# Fitting a nanobody to the helices of a bacteriocin immunity protein

The site on this Desulfurococcus bacteriocin immunity protein posed a problem of mixed chemistry. Its helices placed aromatic and aliphatic side chains beside charged ones, so a binder had to cover greasy surface without stranding polar groups away from water. All structures and binding outcomes here were computed, and are plausible estimates rather than measurements.

Target sequence: MSNILKMKQEIVRLIDESSEQAYKIAFYSNPDVSRILERLIAEWERNNQKGIPLDYATEEEVEVMYNIAVKISKTPPQALMSTYLSGIMPSSSGEKKKR

Starting nanobody: QVQLVESGGGMVQPGGSLRLSCAASGFTFSYYQMSWVRRAPGKGPEWVSVITLLTLSASYADSVEGRFTISRDNAKNTLYLQMNSLKPEDTALYYCARAQRPGDPVLAYWGQGTQVTVSS

Co-folded model of the target and the binder:
């Protein structure tokens, strides 16, 4: 109980509450996080959007996400940049993608 | 098909406020990370704000934190940006953007944009 709650709080503090966008990009683009999040969103929707998606995570899923968040938080943001998607935004001279 | 339509832009004086809206259709809105991005004249795009999927909490670029508030209404398929204490440097075309997949930070769809102009 308190250990899982502490892990959820740390995920939020390290990722969602961080002003460093590189951390969010790295965390949310992680394949395991993406897979877990898809399940959490689907479950949250099935429960009429009660609470937040994190409320639906199993202990194992929280541990996986926590370990990833901790590893990211200990990585310099510059080191994370080389692994990020280059296409977050179109350039000022580029064409928009099809809508 | 995915559609995103921004509105609510206009001309305001420094210190003014505007509320932007983005009407979304063609997808299950609640499944996707939604962001605001802007493009100032002669500048590249700048990420402004996001609501994260895990906690539905807001995050902001340093340049707008404390002045802008992002929110979403999943029942209405609408994303909002409340902009207060506007400055001339906030002048830009503002876009609502959707990630390609849940949890994917790559922005794949965006609307036509709504112009915000802050000048005396």
């Amino acid at each position: 109980m308190s250990n899982i709650l502490k892990m959820k709080q740390e995920i939020v503090r390290l990722i969602d509450e961080s002003s460093e966008q590189a951390y969010k990009i790295a965390f949310y683009s992680n394949p395991d996080v993406s897979r877990i999040l898809e399940r959490l969103i689907a479950e949250w929707e099935r429960n009429n959007q009660k609470g937040i998606p994190l409320d639906y995570a199993t202990e194992e899923e929280v541990e996986v996400m926590y370990n990833i968040a901790v590893k990211i938080s200990k990585t310099p943001p510059q080191a994370l940049m080389s692994t990020y998607l280059s296409g977050i935004m179109p350039s000022s001279s580029g064409e928009k993608k099809k809508r | 098909q995915v559609q995103l339509v921004e509105s609510g832009g206009g001309m305001v004086q420094p210190g003014g406020s505007l509320r932007l809206s983005c009407a979304a259709s063609g997808f299950t809105f609640s499944y996707y990370q939604m962001s605001w991005v802007r493009r100032a004249p002669g500048k590249g795009p700048e990420w402004v704000s996001v609501i994260t999927l895990l906690t539905l909490s807001a995050s902001y670029a340093d340049s707008v934190e404390g002045r802008f508030t992002i929110s979403r209404d999943n029942a209405k398929n609408t994303l909002y940006l409340q902009m207060n204490s506007l400055k001339p440097e906030d002048t830009a075309l503002y876009y609502c953007a959707r990630a390609q997949r849940p949890g994917d930070p790559v922005l794949a769809y965006w609307g036509q944009g709504t112009q915000v102009t802050v000048s005396s």

Numbering is sequential along each chain, without an antibody scheme. Initially, the binder's CDR2 lay against target Y28, L37 and W44, its CDR1 against I41 and E45, and its CDR3 near S29. Each variant was built on and compared with the template, the best design so far.

## CDR1 and the neighbouring loops

Predicted binding under S30N was preserved, and the template stayed. Serine and asparagine both hydrogen-bonded to target E45, so either small polar side chain seemed adequate, although the pose shifted.

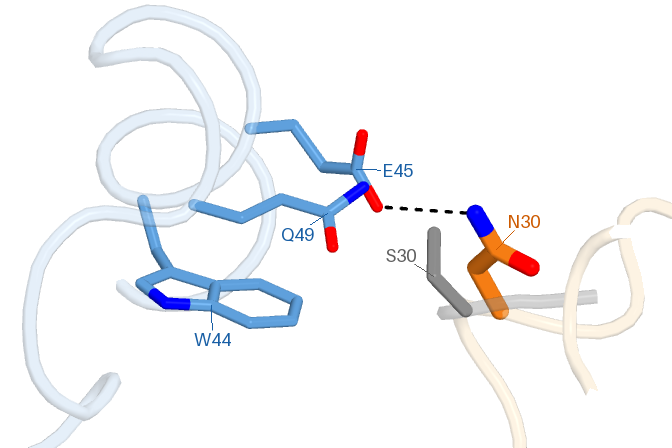
S30N near target W44, E45 and Q49, with the old side chain gray, the new one orange and target residues blue. The close-ups each come from a single predicted structure, whose polar contacts are dashed; the description keeps to bonds found in a majority of the models.

The model suggested that Y31N with A99N raised affinity, and both entered the template. In CDR1, tyrosine had packed against target I41 and E45, whereas asparagine only grazed E38 and I41. In CDR3, N99 hydrogen-bonded to target S29, where alanine had lacked a steady partner. That bond may have helped, but the pose moved and neither swap was isolated.

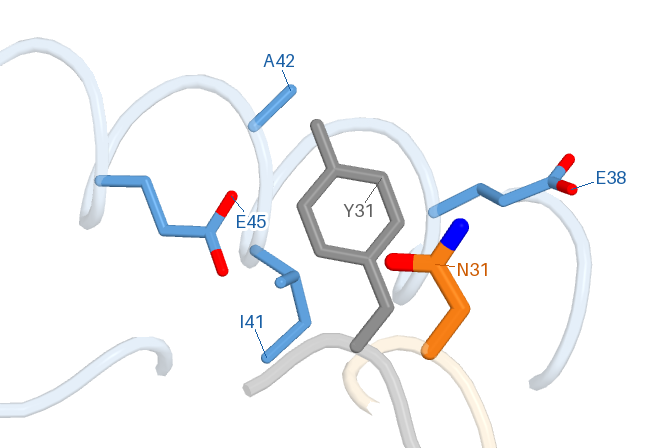
Y31N beside target E38, I41, A42 and E45.

The computed outcome of L107Y in CDR3 was no real change, so leucine stayed. It had rested against target G87, which tyrosine merely brushed, suggesting that this contact mattered little.

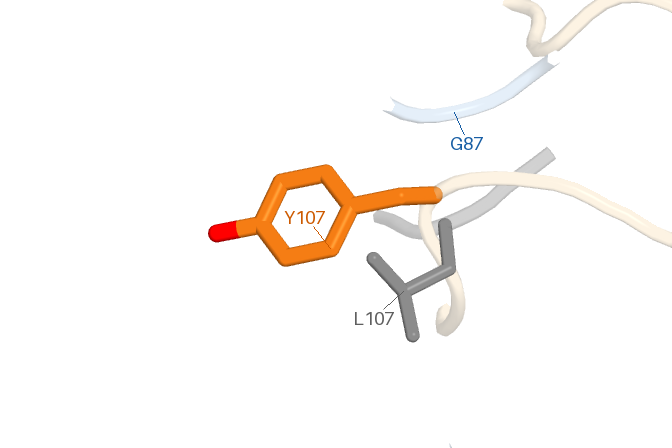
L107Y beside target G87.

The variant with L56V and R101Y was expected to bind less avidly than the template and was dropped. In CDR2, valine kept leucine's partners, target W44 and P53, while in CDR3 tyrosine lost arginine's contact with target S34. Either valine's shorter reach or the missing arginine could have been responsible.

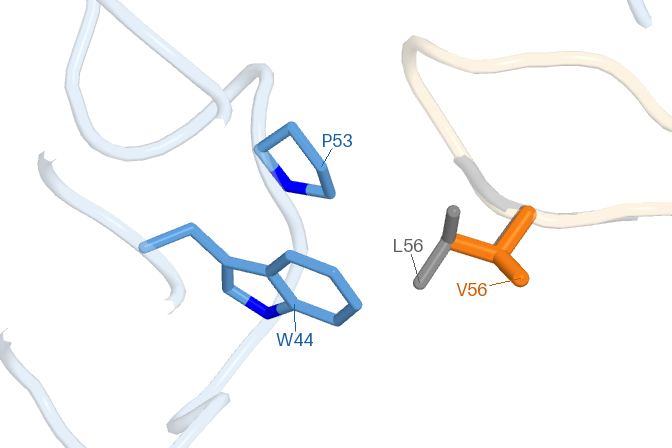
L56V beside target W44 and P53.

## The end of CDR3 and position 31

The model said A108D strengthened the interface, and the swap was carried forward. Alanine had packed against target I88 and shared a backbone hydrogen bond with G87; aspartate only skimmed target K97. The pose shifted, bringing binder L53 onto target I41 and binder N99 onto target I25. The gain may have come from this resettling, or from attraction to the target's basic tail.

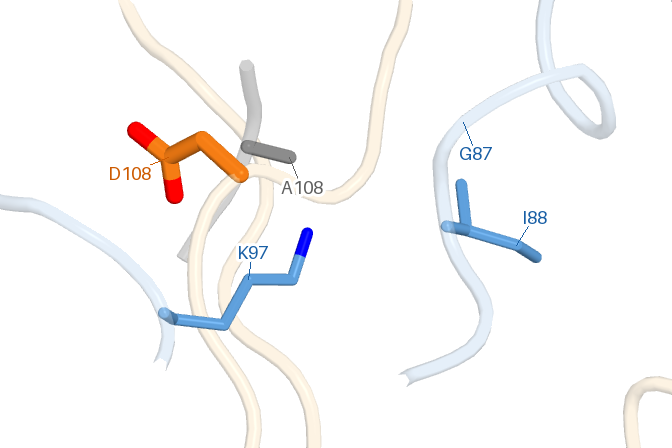
A108D with target G87, I88 and K97.

Predicted binding under the reversion N31Y was severely impaired, so asparagine stayed. Tyrosine packed against target I41, which asparagine had hardly reached, but binder L53 and L54 lost contacts with target Y28, and binder T55 left target V12. In this template, the ring seemed to come at CDR2's expense.

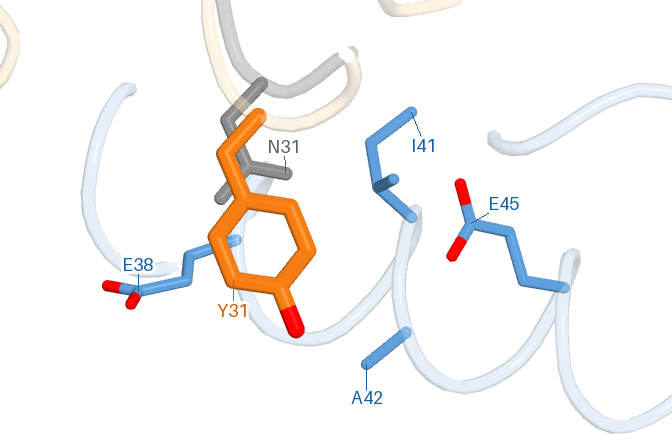
N31Y beside target E38, I41, A42 and E45.

The model suggested that Q100R with Y109Q left affinity far lower, and neither was kept. Binder Q100 had bonded through its backbone to target S29, while Y109 had lain along target K97, K98 and R99. Neither replacement held a steady contact, so CDR3 apparently lost support in both places.

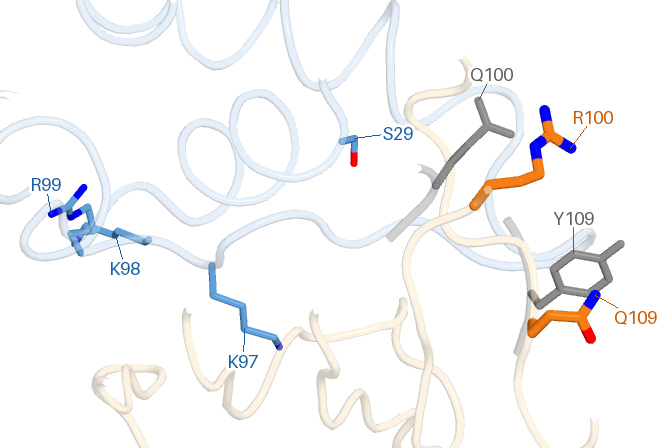
Q100R and Y109Q with target S29, K97, K98 and R99.

## Around target Y28

The computed outcome of Q33I, L53W, T55K and G103Q was a large loss, and the template stood. The variant could not be placed reliably, leaving its contacts unknown. Binder L53 had fitted among target Y28, L37 and I41, and T55 had hydrogen-bonded to target D16. Crowding by tryptophan or loss of threonine's hydroxyl were possible causes, but no swap could be singled out.

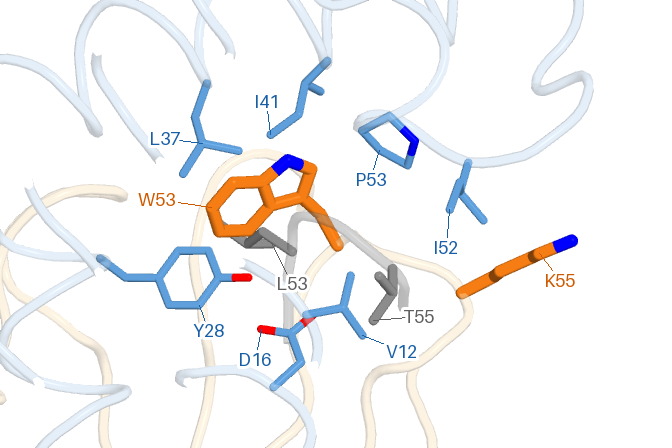
L53W and T55K, laid onto the earlier design's pose, near target V12, D16, Y28, L37 and I41.

The variant with N31Y and Q33L was expected to bind more avidly, and it became the template. Binder Y31 packed against target E38 and I41, while L33 kept glutamine's contact with target Y28 and added I25. Because N31Y alone had hurt this same template, the rescue belonged to Q33L. Leucine probably suited that nonpolar patch better than an amide did.

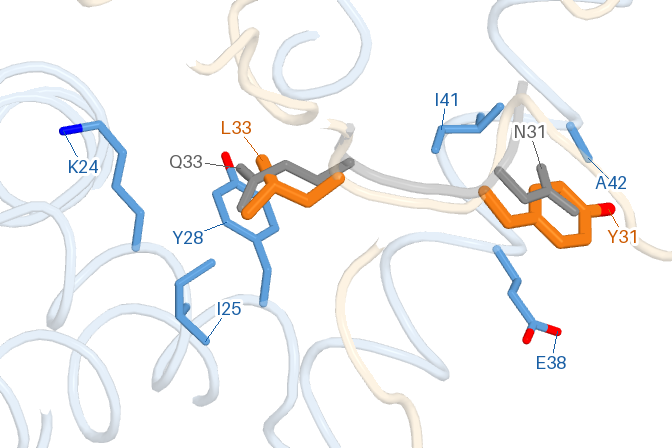
Q33L and N31Y with target I25, Y28, E38 and I41.

The model said Y31F, N99L, P102V and L107K together strengthened the interface, and all were kept. In a shifted pose, binder L99 traded asparagine's bond to the target Y28 backbone for packing against I25, Y28 and S29. Binder V102 kept proline's contact with target P31 and gained a backbone hydrogen bond with S29, plausibly because valine has the backbone NH that proline lacks. Binder F31 retained tyrosine's partners, and position 107 had no steady contact before or after. The contacts pointed to positions 99 and 102 without isolating either.

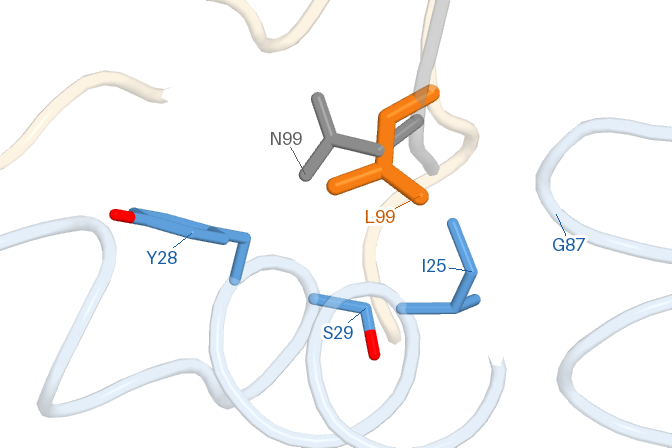
N99L with target I25, Y28, S29 and G87.

## CDR2 and its surroundings

Predicted binding under L54Y with R101Y was greatly impaired, and both were discarded. Binder L54 had nestled among the target's F27, Y28, L37, L54 and M65; tyrosine lay instead against target I52 and P53 in a shifted pose, suggesting it did not fit that pocket. Binder position 101 also lost its salt bridge to target E38.

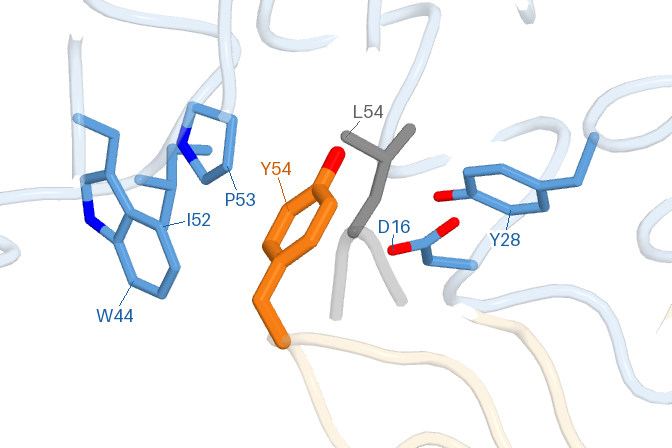
L54Y, with the old binder laid onto the new pose, near target Y28, W44, I52 and P53.

The model suggested that S59E with A97W left affinity about where it was, so the template stayed. Like serine, binder E59 only brushed target D16 and K24. In CDR3, W97 reached target I25 and I88, which alanine had not, but lost CDR2 contacts with target Y28 and I41 may have offset this.

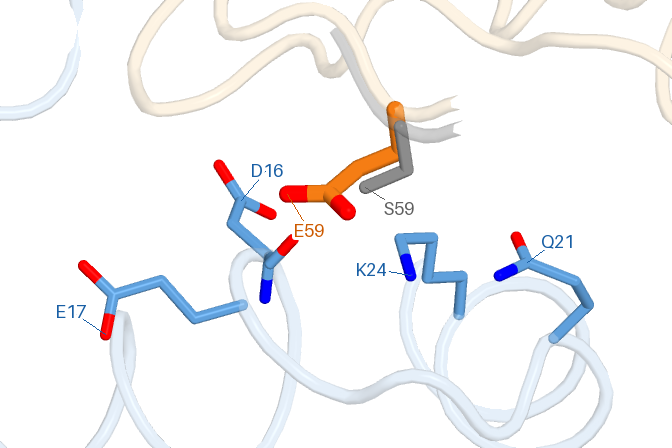
S59E near target D16, E17, Q21 and K24.

The computed outcome of T52Y, L54V, S59D and D108Y was a large loss, and none was kept. No trustworthy pose emerged, so explanations remained guesses. Tyrosine may have broken binder T52's hydrogen bond to target D16, and valine may have underfilled the pocket that leucine had occupied.

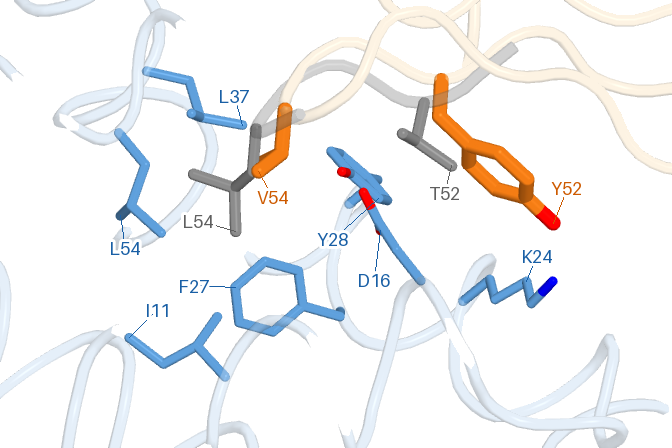
L54V and T52Y with target D16, K24, F27, Y28 and L37.

The variant with V50W and L54F was expected to bind far less avidly and was set aside. Phenylalanine stayed in the pocket and reached target I11 and L40, while tryptophan added target Q21 and I25 to valine's contact with K24. However, binder T52 lost its packing against target K24 and Y28, and binder T55 its backbone bond to target D16. The extra bulk probably disturbed the loop's seating.

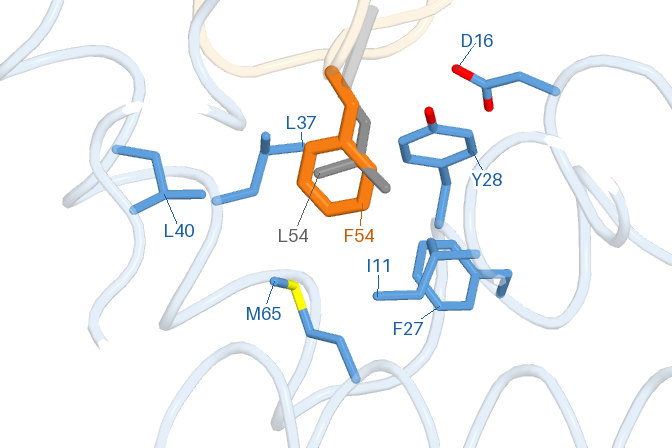
L54F among target I11, F27, Y28, L37, L40 and M65.

## The flanks of the central pocket

The model said F31D with L56F sharply weakened the interface, so the template stood. Binder F31 had covered target E38 and I41; aspartate scarcely met I41 and brought negative charge toward an acidic helix. Binder F56 kept leucine's partners, target W44 and P53, but the pose shifted. Repulsion, bulk or both could have been responsible.

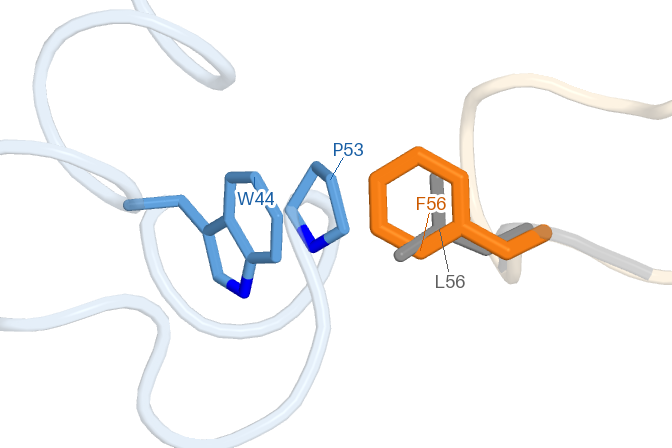
L56F beside target W44 and P53.

Predicted binding under V50D, L99N, R101Q and D108E was impaired, and none was retained. Binder D50 gained a salt bridge to target K24, while Q101 lost the one to target E38. Binder N99 exchanged packing for hydrogen bonds to target Y28 and S29, and E108 only skimmed the target around G87. The new polar contacts may not have repaid the cost of shedding water.

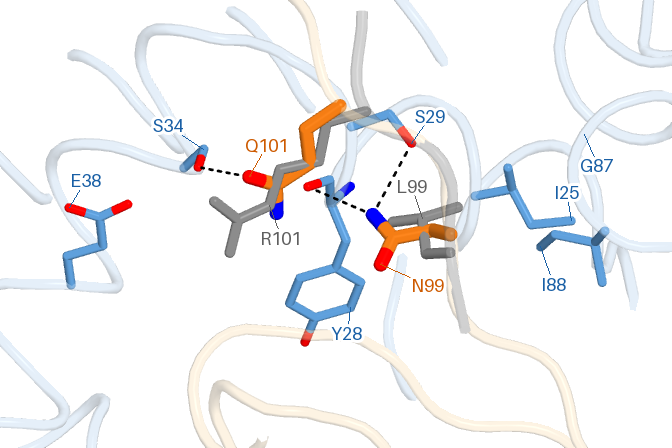
L99N and R101Q with target I25, Y28, S29, S34 and E38.

The model suggested that L33D with V102W left affinity far lower, and both were dropped. The variant had no dependable pose to explain this. Aspartate would have put a charge where leucine touched target Y28, and tryptophan might have crowded valine's place beside target S29 and P31.

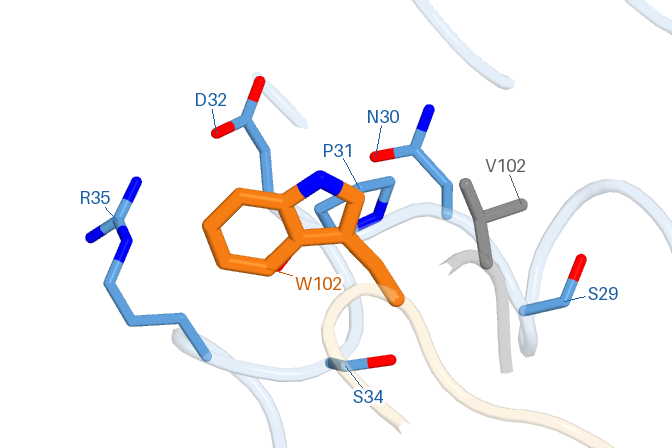
V102W, laid onto the earlier design's pose, near target S29, P31 and S34.

## The whole interface

The best design carried Y31F, Q33L, A99L, P102V, L107K and A108D. It had a confidently modelled interface and was predicted to bind far better than the starting nanobody.

Final sequence: QVQLVESGGGMVQPGGSLRLSCAASGFTFSFYLMSWVRRAPGKGPEWVSVITLLTLSASYADSVEGRFTISRDNAKNTLYLQMNSLKPEDTALYYCARLQRVGDPVKDYWGQGTQVTVSS

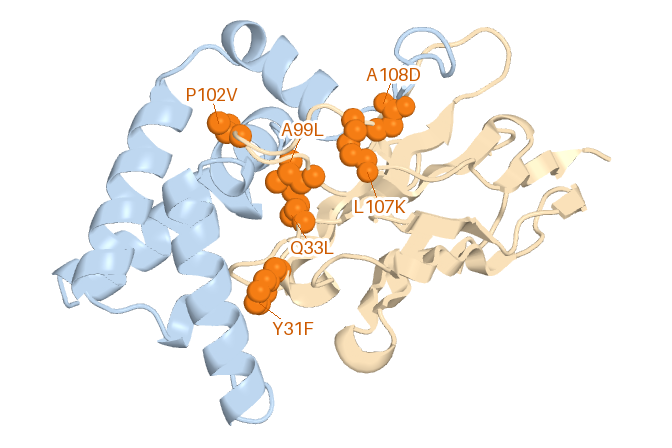
The final complex, with the target pale blue, the binder pale orange and side chains that differ from the start as orange spheres.

The predictions favored a compact CDR2, with binder L54 in the pocket lined by target F27, Y28, L37 and M65, leucines at 53 and 56 beside it, and threonines at 52 and 55 bonding to target D16. Around target Y28 they favored medium-sized nonpolar side chains, most clearly binder L33, with L99 and V102 supported only by combined swaps. They also favored aspartate at binder position 108 and keeping R101 within reach of target S34 and E38. An aromatic ring at binder position 31 was favored only alongside L33, while positions 30, 59, 97 and 107 tolerated the swaps tried.

The changes to avoid, though inferred from grouped swaps, were resizing binder L54, adding bulk at 50, 52 or 53, placing acids at 31 or 33, and replacing Q100 and Y109 together. Extra contacts tended not to improve predicted binding when CDR2 lost part of its hold on target Y28.